The target is a globin from an unclassified Acidovorax species, and the binder is a nanobody.

Target sequence: MPGGPVAAGLRGPAPAGLYQALGEQEGIARLMDDLVERAVKDPRIGPIFQESFKQTKPQALKDSLTAQICLLAGGPCEYDGVDMQSAHMNMKIDKSHFNALVELLQDAMDARRIPFTQQNRLLALLAPMHRDIITVR

Starting nanobody, numbered sequentially from its first residue: QVQLQESGGGLVQAGGSLRLSCAASGSNVRGSLMGWYRQAPGKQREFVAISILDRTAYAGSVKGRFTISRDNAKNTVYLQMNSLEPEDTAVYYCNVNGLFGHYWGQGTQVTVSA

Predicted complex (target, then binder):
């Protein structure tokens, strides 16, 4: 179910320059396409994404990831959070799954020639999500 | 597994206040995009508030009356609702956007009587 724009009213500090360094909305969308393609093929986390796809179309997940990364990076992207079917899945994500995703994200950022310093800035924003299992490269 | 448990709903008179809580387990809410949404009978679910890191946004209808906040040590997100009005009557849902998918709670009923 689509909803109205959410990001336009955000208040608070944003990281300087990261959104642009990731290639803005279009660049982040391409990065998330690459990430999801890598993830579905990866034996460590592919099954998790296959389970998600029972409830959510792949493009909806890509769009959600794009919006989330854009907002974290300080971009003006909108997010409405309207896919209700995913709320009924009790998926357990452990540190090995998160570490695998981070590895694939780094591979995707490398392939898109995002400088290491900017990759590390993004990873630092993601680190609190699984703080006790994340190390900065 | 990610589990979200809302609490704090109930019956309150117009002008009153409630604080909703959303306790998360199986995932760290720090760094996640967290939100509150509501659905009144016969209506579509609507956005209420979101929080990401130190940034927040609100629906126009609740701005100035509702405040979203986090307690990262308790892995919990709150919605402080002040100056409640009968039109705020709805089931309130919390939402966490994780890297592997979206997660919703089952909701908590808020009823505001005239």
């Amino acid at each position: 179910m689509p909803g109205g724009p959410v990001a336009a009213g955000l208040r608070g500090p944003a990281p300087a320059g990261l959104y642009q360094a990731l290639g803005e909305q279009e660049g982040i969308a391409r990065l998330m396409d690459d990430l999801v393609e890598r993830a579905v093929k990866d034996p460590r986390i592919g099954p998790i994404f296959q389970e998600s796809f029972k409830q959510t179309k792949p493009q909806a997940l890509k769009d959600s990831l794009t919006a989330q990364i854009c907002l974290l990076a300080g971009g003006p992207c909108e997010y409405d959070g309207v896919d209700m079917q995913s709320a009924h899945m009790n998926m357990k994500i452990d540190k090995s799954h998160f570490n695998a995703l981070v590895e694939l994200l780094q591979d995707a950022m490398d392939a898109r020639r995002i400088p290491f310093t900017q990759q590390n800035r993004l990873l630092a924003l993601l680190a609190p999500m699984h703080r006790d299992i994340i190390t900065v490269r | 597994q990610v589990q979200l448990q809302e609490s704090g709903g109930g019956l309150v008179q117009a002008g009153g206040s409630l604080r909703l809580s959303c306790a998360a387990s199986g995932s760290n809410v720090r760094g996640s995009l967290m939100g509150w949404y509501r659905q009144a009978p016969g209506k579509q679910r609507e956005f209420v508030a979101i929080s990401i890191l130190d940034r927040t946004a609100y629906a126009g209808s609740v701005k100035g009356r509702f405040t979203i906040s986090r307690d990262n040590a308790k892995n919990t997100v709150y919605l402080q609702m002040n100056s409640l009005e009968p039109e705020d009557t709805a089931v309130y849902y919390c939402n966490v956007n994780g890297l592997f998918g979206h997660y919703w709670g089952q909701g908590t009923q808020v009823t505001v009587s005239a």

Every structure and every binding effect described here was computed, not measured at the bench.

## Mutant 1: Tyr58Trp

The mutation Tyr58Trp left the computed binding about where it was, so the parent sequence stayed unchanged. Tyr58 lies in CDR2, the second of the nanobody's three binding loops, and in the parent sequence it had no lasting contact with the target. The new Trp58 did reach the target, resting against Gly9 and Arg11. Other CDR2 contacts went missing in exchange: binder Ile50 no longer packed on target Leu10, and binder Arg55 let go of target Arg11 and Gly12. A plausible reading is that the large aromatic ring won its contacts at its neighbours' expense, for no net gain.

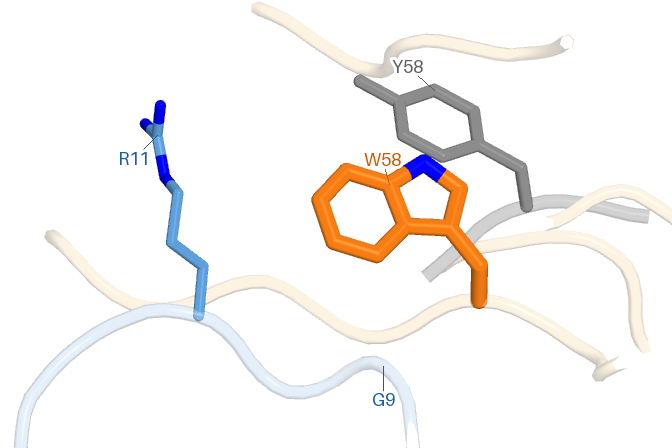
Close-up of Tyr58Trp, with the old side chain in gray, the new one in orange, and target residues Gly9 and Arg11 in blue. Throughout, dashed lines are the polar contacts of just the one model drawn; the text goes by what most predictions agree on, which may be fewer bonds.

## Mutant 2: Ile50Tyr

With Ile50Tyr, the modelled interface improved, and the mutation was carried forward into the parent sequence. Residue 50 is also in CDR2. As isoleucine it packed on target Leu10 alone; as tyrosine it kept Leu10 and added Leu71. Elsewhere, binder His102 in CDR3, the third binding loop, now packed on target Met84. The likely reason is size: tyrosine offers a larger, partly greasy surface, which suits a patch of leucines better than the smaller isoleucine did.

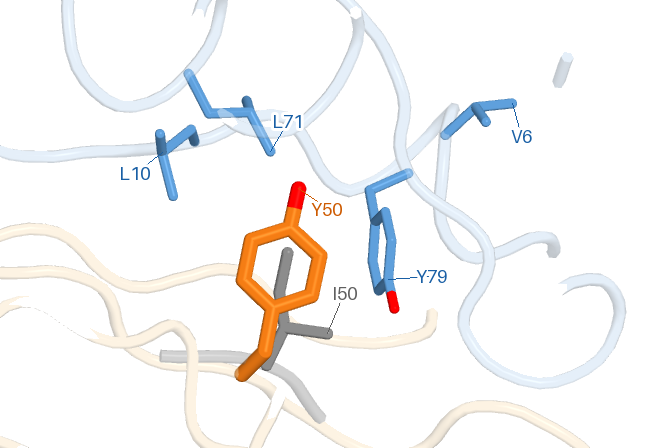
Close-up of Ile50Tyr, with target residues Val6, Leu10, Leu71 and Tyr79 drawn.

## Mutant 3: His102Thr

His102Thr, made on the parent sequence carrying Tyr50, ranked higher and was kept. The result is instructive because the mutation gave up visible contacts. In CDR3, His102 had hydrogen-bonded to target Tyr79 and packed on both Tyr79 and Met84; Thr102 kept only the packing on Met84. Two contacts appeared elsewhere, binder Leu33 on target Gln68 and binder Phe47 on target Asp80. Perhaps the smaller side chain let the rest of the nanobody settle more closely, which would outweigh the lost hydrogen bond. The contacts are compatible with that idea but do not prove it.

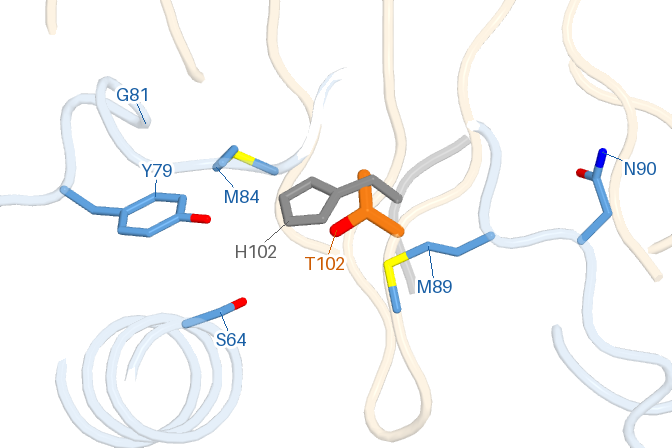
Close-up of His102Thr, with target residues Ser64, Tyr79, Gly81, Met84, Met89 and Asn90 drawn.

## Mutant 4: Gly101Asn

Computed binding went down with Gly101Asn, and the parent sequence, now carrying Tyr50 and Thr102, was retained. Gly101 sits in CDR3, where it made only glancing contact with target Leu61 and Met89. Asn101 looked better connected: it packed on Asn90, and its side chain hydrogen-bonded to the backbone of Met91. Yet the whole predicted pose moved. Binder Leu33 lost Gln68, Phe47 lost Asp80, and the backbone hydrogen bond from binder Gly98 to target Gln68 disappeared. It seems that there was little room for a side chain here, and that the new local contacts did not pay for the shift.

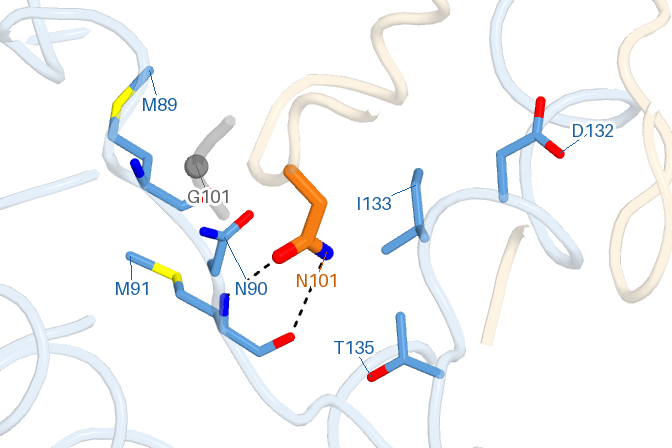
Close-up of Gly101Asn, with target residues Met89, Asn90, Met91, Asp132, Ile133 and Thr135 drawn.

## Mutant 5: Gly26Asp

Gly26Asp ranked lower than the parent sequence and was not kept. Gly26 belongs to CDR1, the first binding loop, and it had no stable contact with the target. Neither did Asp26. No other contact was seen to change, so the modelled interface offers no explanation for the drop. The mutation swapped the smallest residue for a charged one, which may have affected the loop itself, but nothing in the contacts tests this.

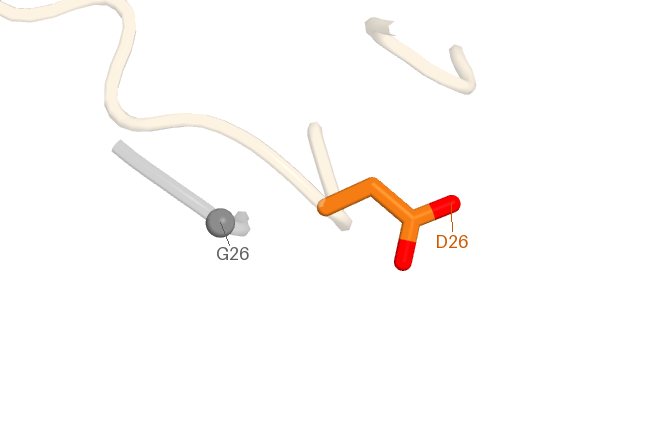
Close-up of Gly26Asp, where no target residue is close enough to be drawn.

## Mutant 6: Thr102Asn

For Thr102Asn the modelled interface deteriorated sharply, and the parent sequence kept its threonine. Thr102 had packed on target Met84. Asn102 lost that contact and only grazed Gly81 and His88, while the predicted pose shifted. Binder Arg55 picked up target Pro13 and Ala14, and Ile52 picked up Leu10, but Leu33 lost Gln68, Phe47 lost Asp80 and Leu99 lost Leu101. One inference is that asparagine, more polar than threonine and without its methyl group, is a poor partner for a methionine.

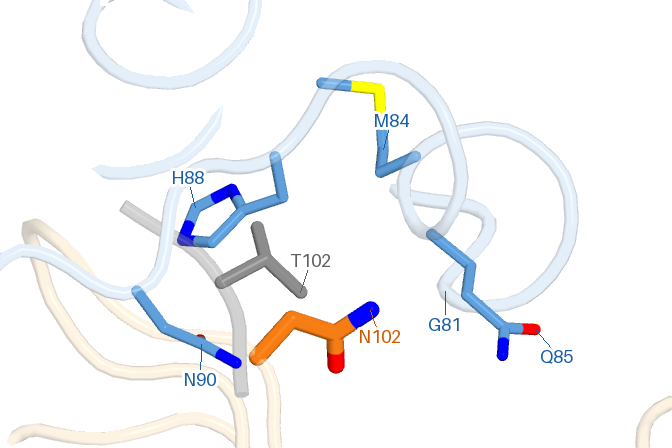
Close-up of Thr102Asn, with target residues Gly81, Met84, Gln85, His88 and Asn90 drawn.

## Mutant 7: Asn97Ser

Asn97Ser lowered the computed binding, so Asn97 remained in the parent sequence. This CDR3 residue packed on target Gln68 and Tyr79. Ser97 kept both contacts and even gained a hydrogen bond to Tyr79, which on paper looks like an improvement. Other changes were mixed: binder Trp104 gained packing on Gly81, while Phe47 lost Asp80 and Phe100 lost Ile45. Serine is smaller than asparagine and may have filled the space less well, though the contacts at the site itself do not show a clear loss.

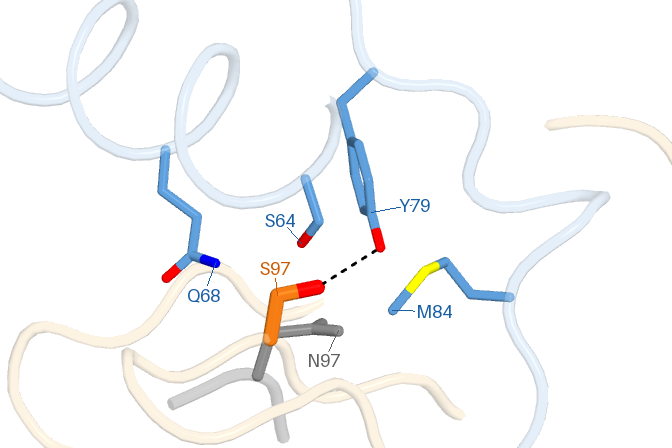
Close-up of Asn97Ser, with target residues Ser64, Gln68, Tyr79 and Met84 drawn.

## Mutant 8: Asn97Asp

At the same position, Asn97Asp ranked far lower, and the parent sequence again went forward unchanged. Aspartate is nearly the same size as asparagine but carries a negative charge. Asp97 hydrogen-bonded to target Tyr79 and still packed on it, but its packing on Gln68 was gone. The pose moved as well: binder Tyr50 lost Leu71, Leu99 lost Phe98 and Phe47 lost Asp80, while Arg55 and Ala57 found new partners among Pro13, Ala14 and Gly9. Since size barely changed, the added charge is the likeliest source of the trouble. As with serine, a hydrogen bond to Tyr79 did not rescue the prediction.

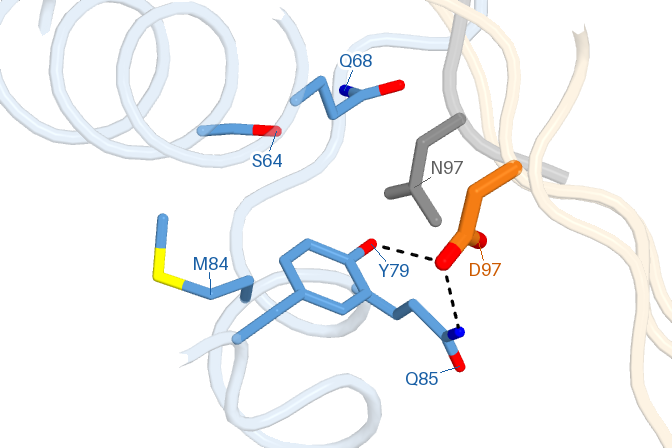
Close-up of Asn97Asp, with target residues Ser64, Gln68, Tyr79, Met84 and Gln85 drawn.

## Mutant 9: Tyr50Thr

Tyr50Thr made the computed binding go down, and Tyr50 was retained. In the parent sequence this CDR2 tyrosine packed on target Leu71 and Tyr79. Thr50 lost both and merely brushed Val6 and Leu10. Binder Arg55 gained Pro13 and Trp104 gained Gly81, while Phe47 lost Asp80. The simplest inference is that threonine is too small to cover this patch. That agrees with the earlier comparison at this position, in which tyrosine was predicted to do better than isoleucine.

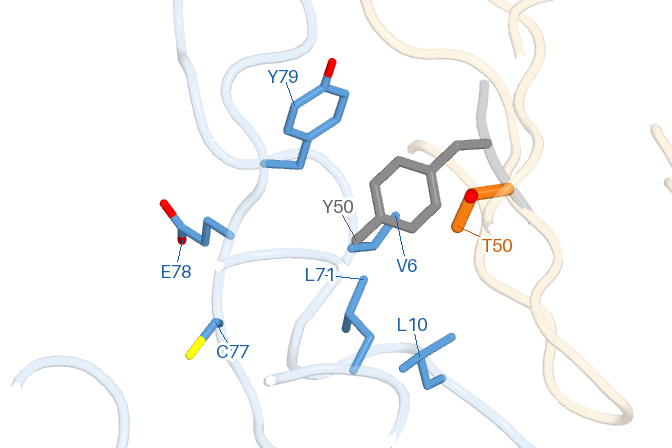
Close-up of Tyr50Thr, with target residues Val6, Leu10, Leu71, Cys77, Glu78 and Tyr79 drawn.

## Mutant 10: Val29Thr

Val29Thr ranked below the parent sequence and was dropped. Val29, in CDR1, had no steady contact with the target, and Thr29 had none either. Even so, the predicted pose shifted. Binder Leu99 gained Gln68, and Phe100 gained Leu65 and a backbone-to-backbone hydrogen bond with Met91; against that, Leu33 lost Gln68, Tyr37 lost Gly81 and Phe47 lost Asp80. The two side chains are similar in size, but threonine is more polar. Whether that polarity disturbed the loop cannot be read from the contacts.

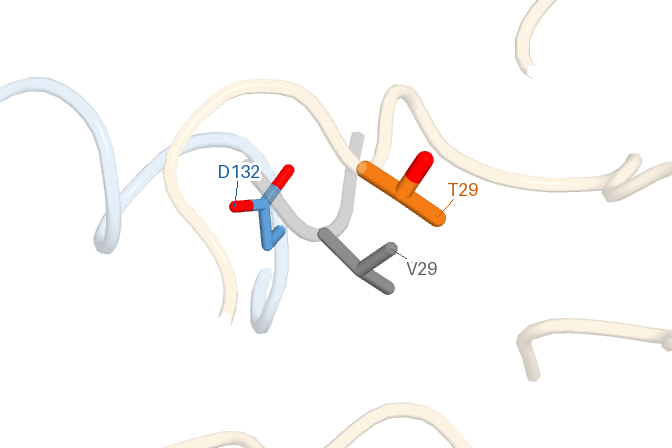
Close-up of Val29Thr, with target residue Asp132 drawn.

## Mutant 11: Gly26Val

The modelled interface deteriorated with Gly26Val, leaving the parent sequence as it was. As with aspartate at this CDR1 position, neither the old residue nor the new one held a stable contact, and no contact changed elsewhere. Valine is greasy and aspartate is charged, yet both were predicted to be worse than glycine. What they share is a side chain larger than glycine's single hydrogen, so the loop may simply need glycine here. That remains a guess, because the interface itself is silent.

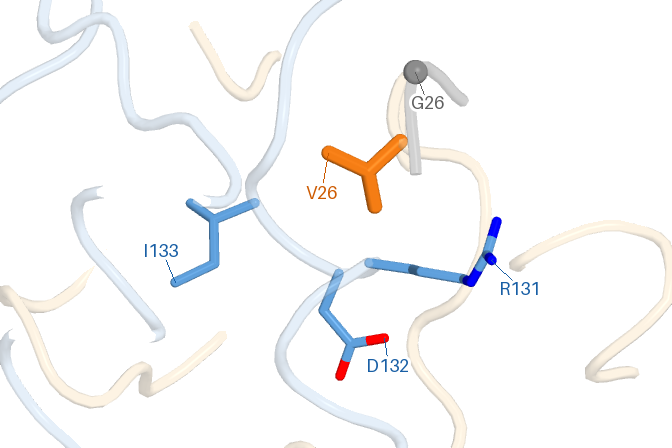
Close-up of Gly26Val, with target residues Arg131, Asp132 and Ile133 drawn.

## Mutant 12: Leu99Phe

Leu99Phe brought a large fall in computed binding, and Leu99 stayed in the parent sequence. This CDR3 leucine packed on four target residues: Leu65, Phe98, Leu101 and Met129. Phe99 held on to Leu65 and Leu101 and added Leu126, but lost Phe98 and Met129. The pose shifted too, costing the backbone hydrogen bond from binder Gly98 to target Gln68, along with Phe47 on Asp80 and Phe100 on Ile48. Phenylalanine is also hydrophobic, so the probable problem is its bulk in a greasy site already well filled by leucine.

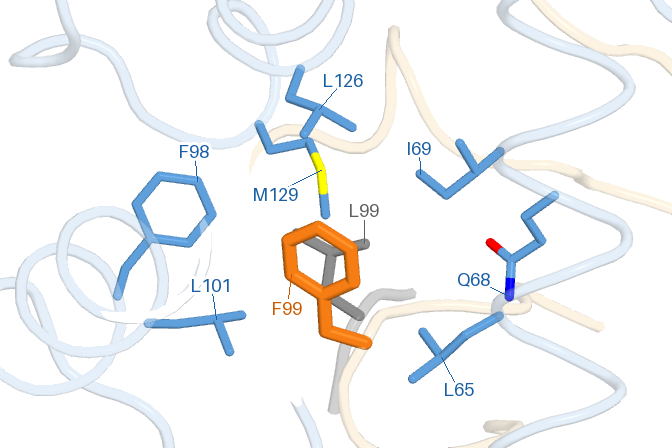
Close-up of Leu99Phe, with target residues Leu65, Gln68, Ile69, Phe98, Leu101, Leu126 and Met129 drawn.

## Mutant 13: Leu99Ile

Leu99Ile also ranked far lower, and the parent sequence was again retained. Here the model could not place the nanobody with any confidence, so there are no new contacts worth interpreting. Isoleucine has the same number of atoms as leucine and is just as greasy; only its branching differs. Taken with phenylalanine, this suggests that the site is selective for the shape of leucine, and that hydrophobicity alone is not enough.

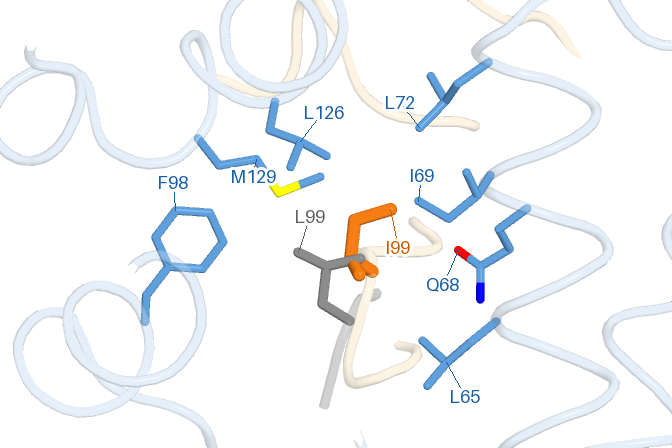
Close-up of Leu99Ile, with target residues Leu65, Gln68, Ile69, Leu72, Phe98, Leu126 and Met129 drawn.

## Mutant 14: Ala57Gln

Ala57Gln ranked higher than the parent sequence and was carried forward, joining Tyr50 and Thr102. Ala57 is in CDR2 and had no steady contact with the target in that parent. Gln57 reached only as far as a light touch on target Glu78. Glutamine is longer and polar, and it is uncharged, so it can sit near a glutamate without repulsion between like charges. Still, so slight a contact hardly accounts for the gain, and the cause is best left open.

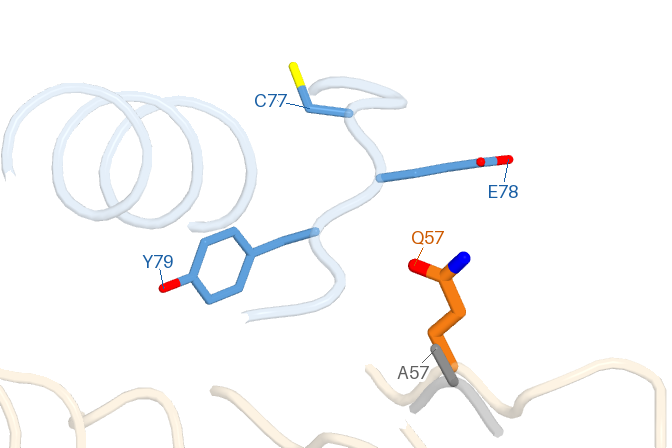
Close-up of Ala57Gln, with target residues Cys77, Glu78 and Tyr79 drawn.

## Mutant 15: Tyr58Trp

Tyr58Trp, now tested on the parent sequence with Tyr50, Thr102 and Gln57, made the computed binding go down and was not kept. Tyr58 again had no lasting contact, and Trp58 packed on target Leu10. On the starting nanobody the same mutation had been roughly neutral, touching Gly9 and Arg11 instead. The contacts do not say why the result was poorer this time. They do show that an added aromatic contact is no guarantee of a better prediction, and that a mutation's effect can depend on its background.

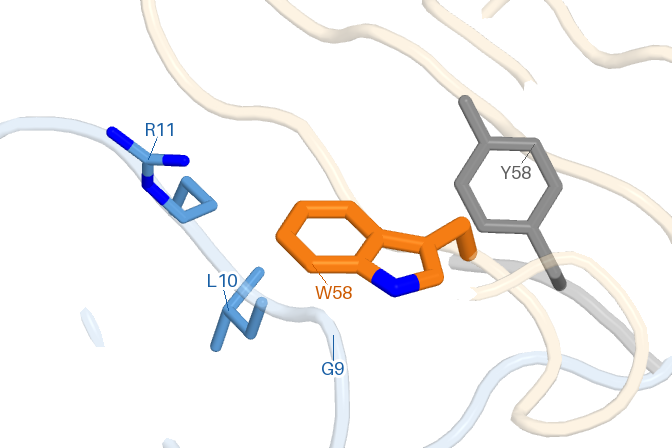
Close-up of Tyr58Trp in the later parent sequence, with target residues Gly9, Leu10 and Arg11 drawn.

## Mutant 16: Gly101Asn

Gly101Asn, repeated on the same parent sequence, ranked far lower, and Gly101 was kept. Asn101 packed on target Asn90 and Met91, and its side chain hydrogen-bonded to the backbone of Met91, much as before. The pose shifted once more. Binder Tyr37 lost both its packing on Asp80 and its hydrogen bond to that residue's backbone, and Leu33 lost Gln68. New contacts from Asn97, Leu99 and Phe100 did not make up for this. In both backgrounds, the likely cost was fitting a side chain where glycine had none.

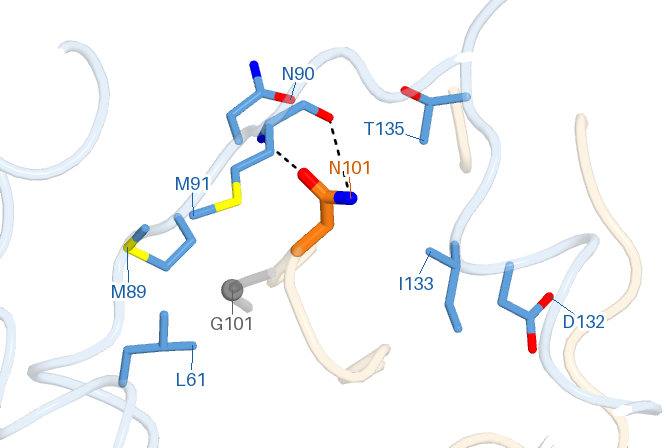
Close-up of Gly101Asn in the later parent sequence, with target residues Leu61, Met89, Asn90, Met91, Asp132, Ile133 and Thr135 drawn.

## The overall best

The best design carries Ile50Tyr/His102Thr/Ala57Gln and ranked far higher than the starting nanobody, with a predicted interface of moderate confidence.

Best design: QVQLQESGGGLVQAGGSLRLSCAASGSNVRGSLMGWYRQAPGKQREFVAYSILDRTQYAGSVKGRFTISRDNAKNTVYLQMNSLEPEDTAVYYCNVNGLFGTYWGQGTQVTVSA

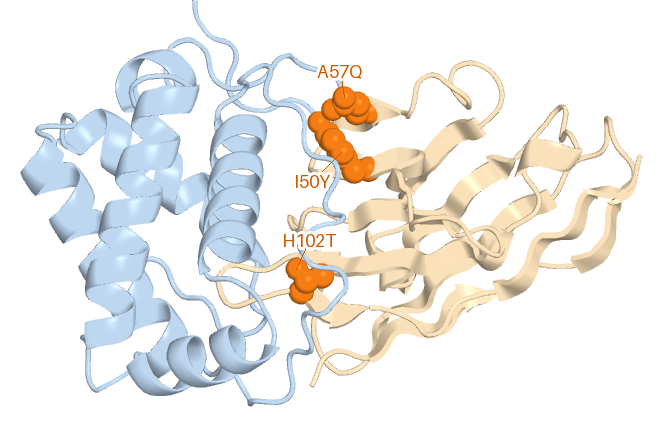
The whole final complex, with the target in pale blue, the binder in pale orange, and the side chains that differ from the start as orange spheres.

## What this target wants from a binder

The predictions favor a greasy CDR3 core. Binder Leu99 packs among target Leu65, Phe98, Leu101, Leu126 and Met129, and beside it Phe100 meets Ile45, Ile48, Phe49 and their neighbours. Position 99 appears to need leucine itself, since both phenylalanine and isoleucine were predicted to be much worse. Phe100 was never varied, so its importance is inferred from its many contacts.

In CDR2, position 50 favors a large aromatic side chain against target Leu71: tyrosine outranked both isoleucine and threonine. Position 57 gained from glutamine, for reasons the contacts leave unclear. Tryptophan at position 58 brought no benefit in either background.

Position 102 favors a small side chain that can pack on target Met84. Threonine outranked histidine and, by a wide margin, asparagine. At position 97, the neutral asparagine is preferred; serine was worse and charged aspartate far worse, although both hydrogen-bonded to target Tyr79.

Glycine is best left alone at positions 26 and 101, where every replacement tried ranked lower, and Val29 is better kept than changed to threonine. Away from these sites, binder Tyr37, Asp54, Arg55 and Trp104 use their side chains to hydrogen-bond to the target's backbone. None of them was tested, but they are sensible residues to preserve.

The broader lesson is to avoid counting contacts one at a time. Several mutations gained a hydrogen bond or an aromatic contact and still ranked lower, often when the pose shifted. For this target, the predictions favor side chains that fit the greasy pocket and leave the rest of the interface in place.